User: The target is the archaeal small ribosomal subunit protein eS1: MSKKLSRTDKWRLKQWYMVKAPEIFGSVDLYEVPATKPESLLGATLEISLYELTKDFTHQPVKLKFQIIDIKGNTAYTKVKMHFLTRDYIKSFIERRNTKVLAVTEAETKDGYRLRFIIICILRGRRKTSQERAARKIIVEFIKKKCAEKTFAEVIKDVAFDRYSEELSKLVHKISPVVKVLFAKTKILKEPEEAAAPPESQPPESKSS

The starting design is a 76-residue minibinder: SKEEFEELLEEFEELAKKEEDEEIKEAMMKLIEKLKNGEFDKEVMEEIEELMNKFAKDGNIEAADVLYDIKQEIDQ

Here is the predicted structure of the unmutated complex.
Amino acid sequence: MSKKLSRTDKWRLKQWYMVKAPEIFGSVDLYEVPATKPESLLGATLEISLYELTKDFTHQPVKLKFQIIDIKGNTAYTKVKMHFLTRDYIKSFIERRNTKVLAVTEAETKDGYRLRFIIICILRGRRKTSQERAARKIIVEFIKKKCAEKTFAEVIKDVAFDRYSEELSKLVHKISPVVKVLFAKTKILKEPEEAAAPPESQPPESKSS
Amino acid sequence: SKEEFEELLEEFEELAKKEEDEEIKEAMMKLIEKLKNGEFDKEVMEEIEELMNKFAKDGNIEAADVLYDIKQEIDQ
């Protein structure tokens, strides 16, 4: 005769797992999540503000998306999926009388990560289509050069902390005055095989004997 | 691949359902219908470019990213 269990006994024996930021961001503790089975957390994604890592108020509109890739004990480990800026933040820089140049490009980092960048460059005033194309070309070549010189960890941190905007703005300024350069989104399209397979990541295949 | 293309169209359709600007929403839905019917002519490619510009002006980078994936699948 099966025993009828209360909600507290079987289905409410949840454990709390501390979710850690990726190693690239110092593996800091983010927050706890409950789960009855640790396997249910694998592959789950979470979005956090960069503010949660730095406690710098100016980082509030900078978002990171992490994915849980491994659970050891009561700790869930994550990797970076993407960086992005909030829509409201982007819109705060958009003015009708200015020219918005959208650059979307893919590039491979020195250590083999293939990334997509979505960049909005805001030029002062109305500009000719030829100036927009020239600005876009400069942006694309800048991204490919930075990726060729740097690892994914360096690139994603530089993007999240807005370390490229001033340099890129100076380059584009040769074509047209720049109001703002926004690294709106950076996402991983493909990881090198070493990074795609988390260490100790897969439970052993069950084998009946 | 065709499964990847269909998944992208579903994702784009979900974004269109959430779109608050009725003009942009209508343009997204119209494009989705054309793409589901296998229409990949020059007019469709121009519609994609116009929508990309609208997404940039609206700060809707999520929709722009999905539409870029769709464009890349068409170019194959």

How does it sit?

Reply: The structures here are predictions, and every binding outcome is computed from their interfaces rather than measured. The binder lays its third and fourth helices against the target's strands and a neighboring helix. Binder M52 and A56 rest on target L102, while I61 nestles among target I90, I118, A184 and K185. Binder Y68 lies against target V104 and R116. The binder's acids meet basic target residues: D58 pairs with R87 and K91, D65 with R116, K185 and K187, and D69 with R116. This design is the baseline until a variant outperforms it.

User: What does I61E/D65E/Y68F do to those fourth-helix contacts?

Reply: It is predicted to impair binding severely, and no reliable pose emerges. A charge in I61's largely nonpolar surroundings is a plausible cause, though the changes cannot be separated.

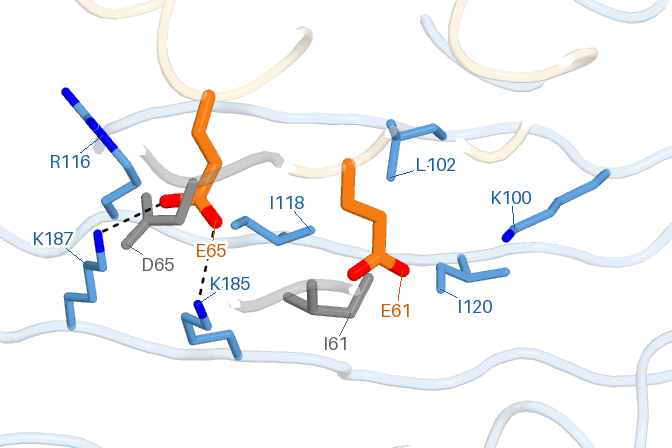
D65E and I61E near target R116, I118, K185 and K187, with old side chains gray, new ones orange and target residues blue. Each close-up shows one of several predicted models, with close polar atoms joined by dashes; the text follows the consensus of the predictions, so the two can differ.

User: How about A56R/E62L? A56 rests on target L102, and E62 only grazes target K185.

Reply: This is a far poorer predicted binder, with no dependable placement. Arginine may be too large for the space beside L102.

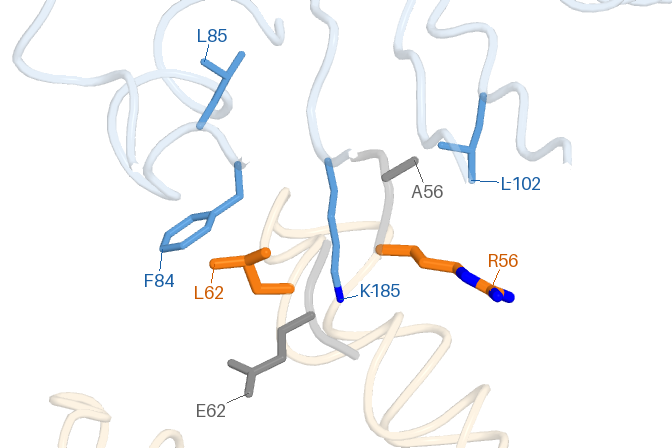
A56R and E62L with target F84, L85, L102 and K185.

User: M52L/E62Q/D69N alters the methionine on target L102 and the acids by target K185 and R116. What follows?

Reply: Predicted binding weakens sharply, and the pose becomes uncertain. Lost negative charge or the shorter reach of leucine could contribute.

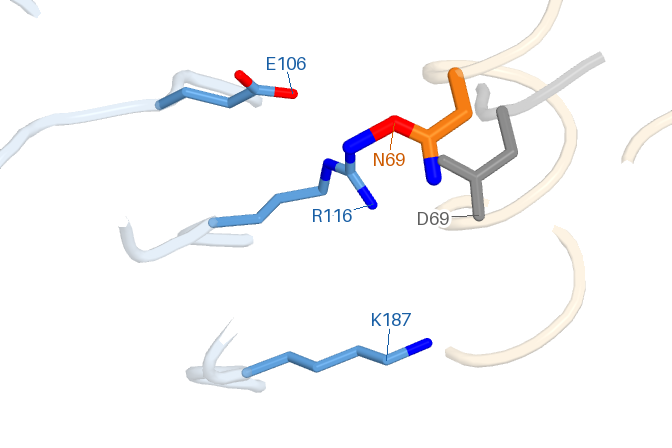
D69N with target E106, R116 and K187.

User: And K57W/D65W? K57 brushes target I94, while D65 sits among the target's basic side chains.

Reply: It is expected to hurt badly, leaving no trustworthy pose. Tryptophan cannot form D65's salt bridges, and its bulk may crowd the site.

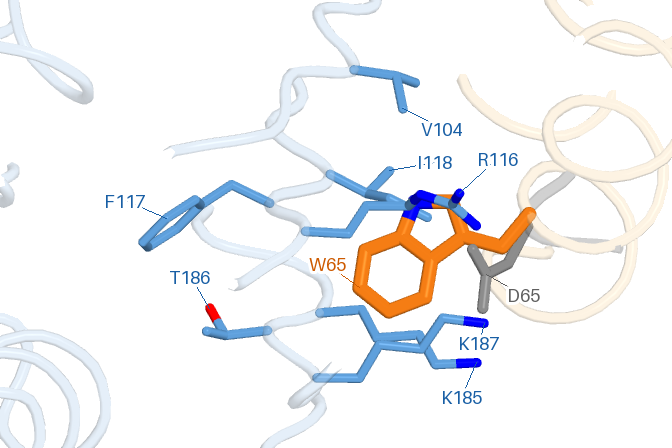
D65W near target R116, I118, K185 and K187, overlaid on the baseline pose.

User: What about E19R/I61V/D69R? E19 skims target R87, I61 lies against I90 and I118, and D69 pairs with R116.

Reply: The variant is predicted to be very damaging, and its placement is unresolved. The new arginines probably repel the basic target surface, and valine may underfill I61's space.

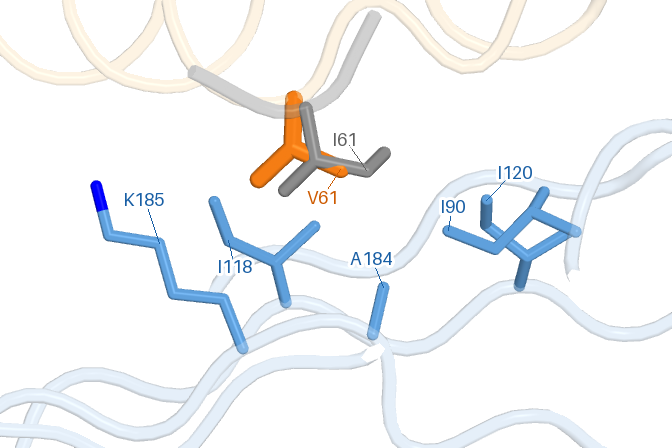
I61V among target I90, I118, I120, A184 and K185.

User: E62V/D65E replaces the glutamate near target K185 and lengthens the acid bridging R116, K185 and K187. How does it fare?

Reply: It is predicted to weaken binding greatly, with no convincing pose. Position 65 may need aspartate's exact length, but losing the acid at 62 could also be responsible.

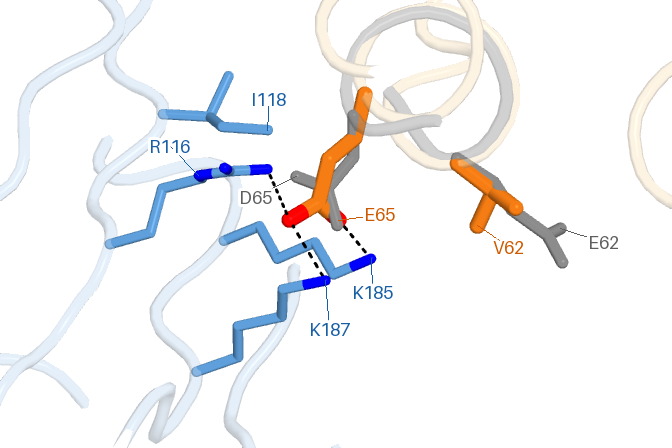
D65E and E62V with target R116, I118, K185 and K187.

User: What happens with A56Y/D58W/D65R, at the alanine on target L102 and the aspartates facing R87 and R116?

Reply: Binding is predicted to suffer heavily, and the binder finds no clear position. Two salt-bridging acids are gone, and the arginine would presumably face like charges.

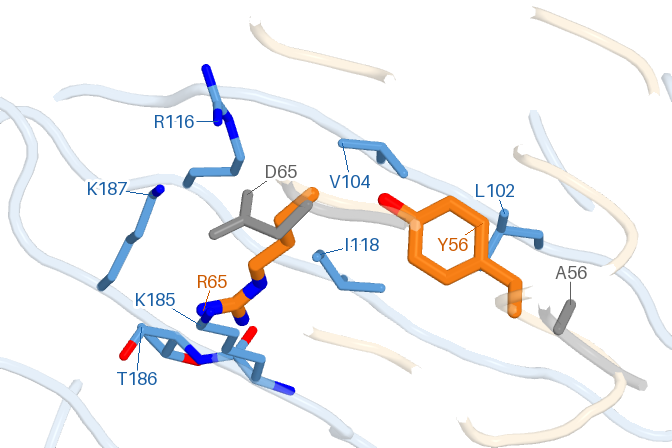
D65R and A56Y near target L102, R116, K185 and K187, overlaid on the baseline pose.

User: And E19Q/E62V/Y68F? The glutamates lightly touch target R87 and K185, and Y68 lies on V104 and R116.

Reply: This is a much poorer predicted binder, lacking a credible pose. Such modest changes to the contacts do not explain that, although reduced negative charge might matter.

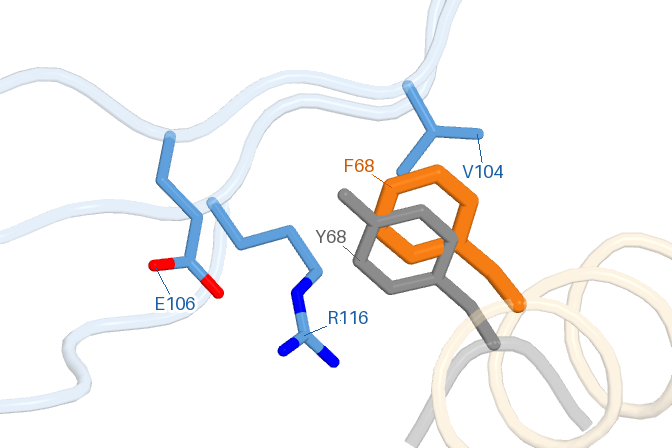
Y68F with target V104, E106 and R116.

User: G59 sits in a loop skirting target R87, I90, K91 and I94. What of G59E/I61V/E62V, which also alters the neighbors facing I118 and K185?

Reply: It is predicted to impair binding, and the pose is again doubtful. The loop may need glycine's flexibility, and valines generally suit helices poorly.

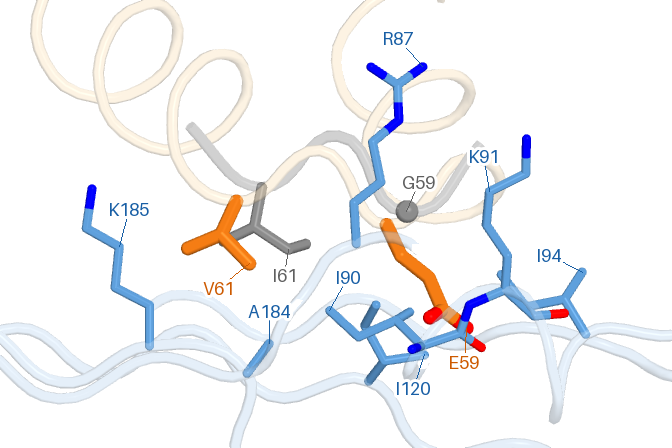
I61V and G59E near target R87, I90, K91 and A184, overlaid on the baseline pose.

User: What about E49D/D69S? E49 has no lasting target contact, and D69 pairs with target R116.

Reply: It is predicted to improve binding and becomes the baseline. S69 hydrogen-bonds to R116, and binder Q72 gains hydrogen bonds to target E106 and R116, while D49 stays uninvolved. The small serine may let this end of the helix settle better. The salt bridge from 69 appears dispensable, although asparagine and arginine there belonged to poorer variants.

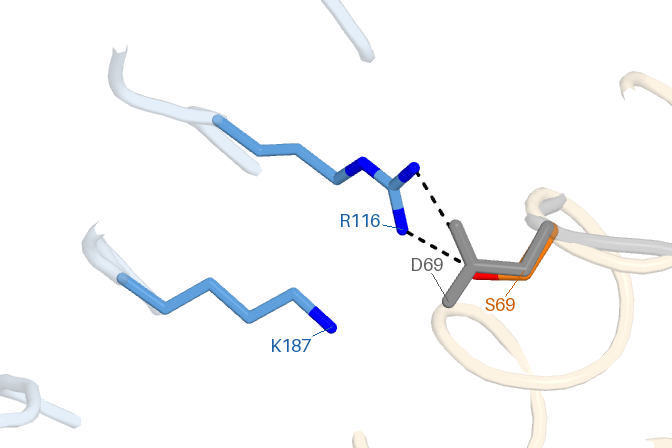
D69S with target R116 and K187.

User: I61 now also reaches target I120, and D65 keeps its salt bridges. How does I61L/D65I do?

Reply: It is expected to hurt considerably, and no pose can be trusted. Isoleucine cannot pair with target R116, K185 or K187, making it the likelier cause.

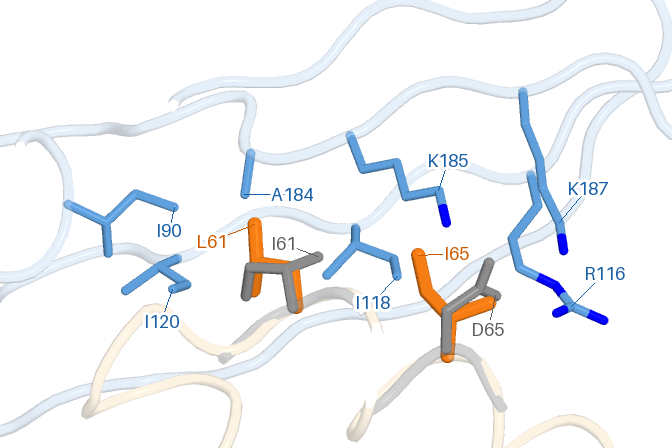
I61L and D65I near target I90, R116, K185 and K187, overlaid on the baseline pose.

User: And N53L/K57V/Y68F? N53 grazes target L102, K57 lies against K100, and Y68 covers V104 and R116.

Reply: It is predicted to strengthen binding greatly, so all three changes enter the baseline. L53 lies against target K100, V57 touches I94 and K100, and F68 keeps tyrosine's partners. Target I120 now meets binder A56 instead of I61. The third helix probably gains from more nonpolar contact and from losing a lysine beside a target lysine. Y68F also appeared in poorer variants, so its own contribution is unclear.

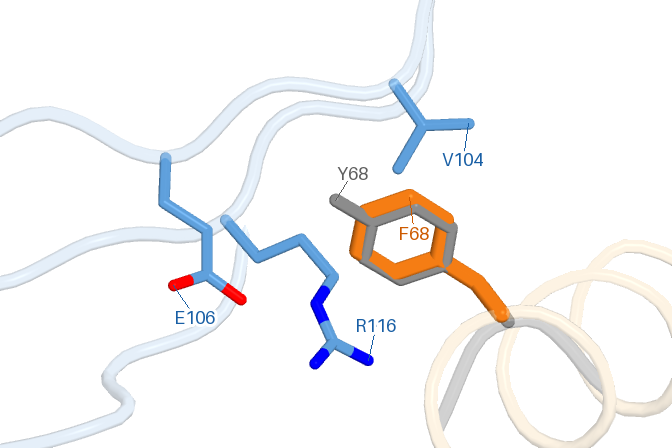
Y68F beside target V104, E106 and R116.

User: What does D58E/G59R/N60D do? D58 pairs with target K91, G59 skims that same helix, and N60 rests on R87.

Reply: It is predicted to be highly damaging. E58 loses the salt bridge, D60 drifts out of contact, and binder I61 leaves target I90. R59 makes a backbone hydrogen bond to R87, and binder V57 and D65 add contacts with target I120 and R116, but these apparently cannot offset a disturbed loop.

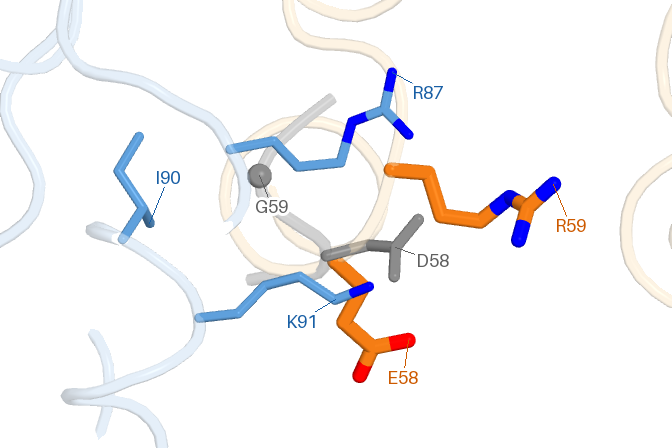
D58E and G59R with target R87, I90 and K91.

User: How about L53F/G59M/N60I, at the leucine on target K100 and the loop beside R87?

Reply: Predicted binding falls steeply, with no settled pose. Nonpolar side chains alone seem insufficient: the ring may be too bulky, or the loop may lose its shape without glycine and asparagine.

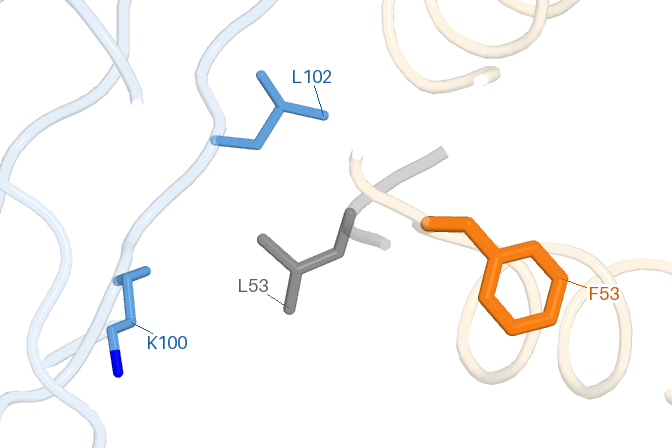
L53F with target K100 and L102, overlaid on the baseline pose.

User: In E50R/I61L/E62D, neither glutamate holds a steady contact, while I61 touches target I90, I118, A184 and K185. What is the outcome?

Reply: This is a better predicted binder and takes over as the baseline. D62 forms a salt bridge with target K185, L61 keeps I90, A184 and K185, and R50 makes no lasting contact. Binder residues 61 and 65 both leave target I118, and D58 loses its bridge to K91. The new ion pair may outweigh those losses. Leucine fits at 61 here, which points further toward D65I as the problem in I61L/D65I.

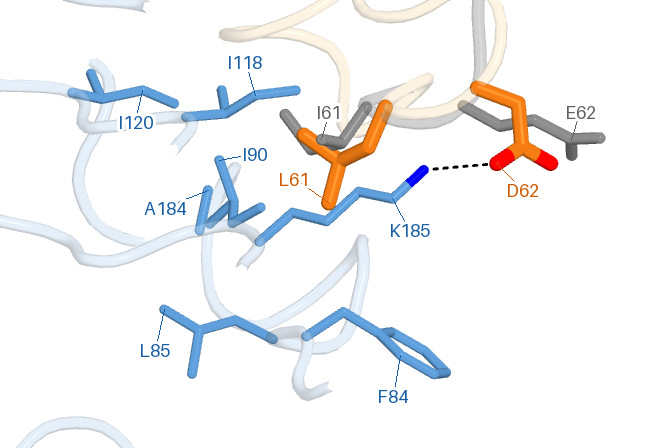
I61L and E62D near target I90, I118, A184 and K185.

User: What about D41G/E46D/L51V, where none of the old residues steadily touches the target?

Reply: It is predicted to weaken binding. The new residues stay off the interface, and binder D58 even regains salt bridges to target R87 and K91, so contacts do not explain the decline. Aspartate and valine may make the third helix less stable.

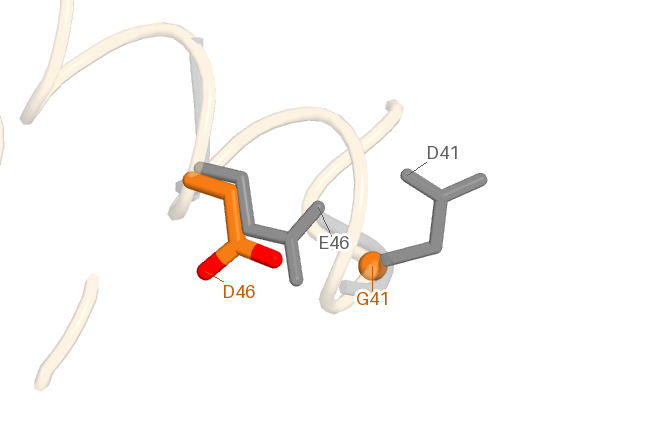
D41G and E46D, with no target residue close enough to show.

User: And A56W/V57E/G59Y? A56 meets target L102 and I120, V57 meets I94 and K100, and G59 skirts R87 and I90.

Reply: It is predicted to impair binding drastically, and the placement becomes unreliable. Large rings probably crowd this close approach, while glutamate gives up valine's nonpolar surface.

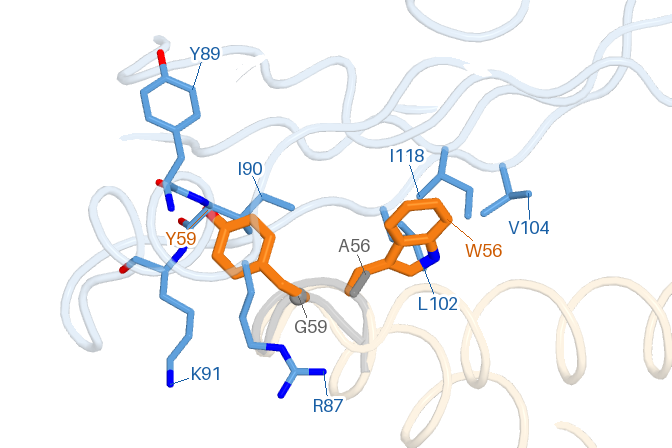
A56W and G59Y near target R87, I90, K91 and L102, overlaid on the baseline pose.

User: How does D41G/M45I fare? Neither residue has a persistent target contact.

Reply: It is predicted to be tolerated, with essentially no change, and the baseline stays. Both positions remain off the interface. This suggests that E46D or L51V, rather than the shared D41G, lay behind the earlier decline.

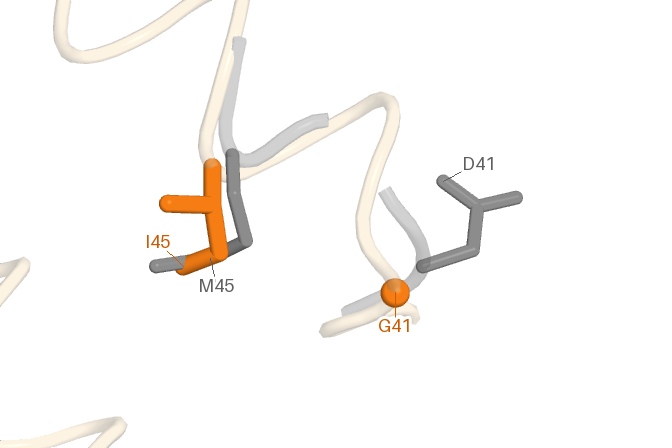
D41G and M45I, with no target residue nearby.

User: Which design is best overall?

Reply: The baseline carrying E49D/E50R/N53L/K57V/I61L/E62D/Y68F/D69S is a far better predicted binder than the start, with a confidently modelled interface.

Its sequence is: SKEEFEELLEEFEELAKKEEDEEIKEAMMKLIEKLKNGEFDKEVMEEIDRLMLKFAVDGNLDAADVLFSIKQEIDQ

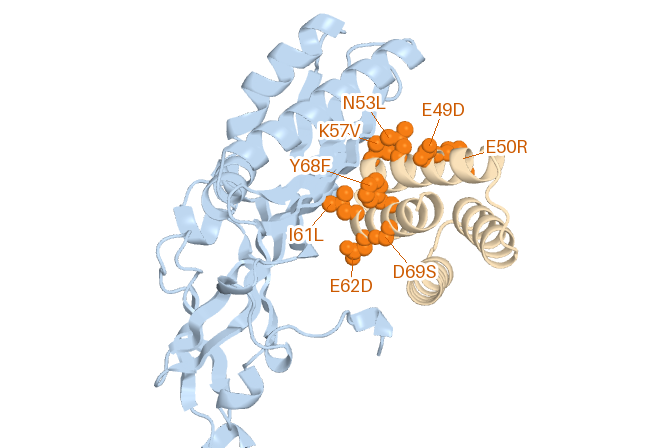
The final complex, with the target pale blue, the binder pale orange and side chains that differ from the start as orange spheres.

User: What does this target want from a binder?

Reply: The predictions favor a nonpolar third-helix face, with M52, L53, a small A56 and V57 covering target I94, K100, L102 and I120. On the fourth helix, they favor leucine or isoleucine at 61 against target I90 and A184, and an aromatic ring at 68 on V104 and R116. Short acids suit the target's basic cluster, with D62 pairing with K185 and D65 with R116, K185 and K187. Polar S69 and Q72 add hydrogen bonds to R116, and Q72 also reaches E106.

The predictions disfavor replacing D65, even with glutamate, enlarging A56 or G59, and placing arginine opposite the basic cluster. Every variant doing so is a poorer predicted binder, though each carries several changes, so these preferences remain inferences.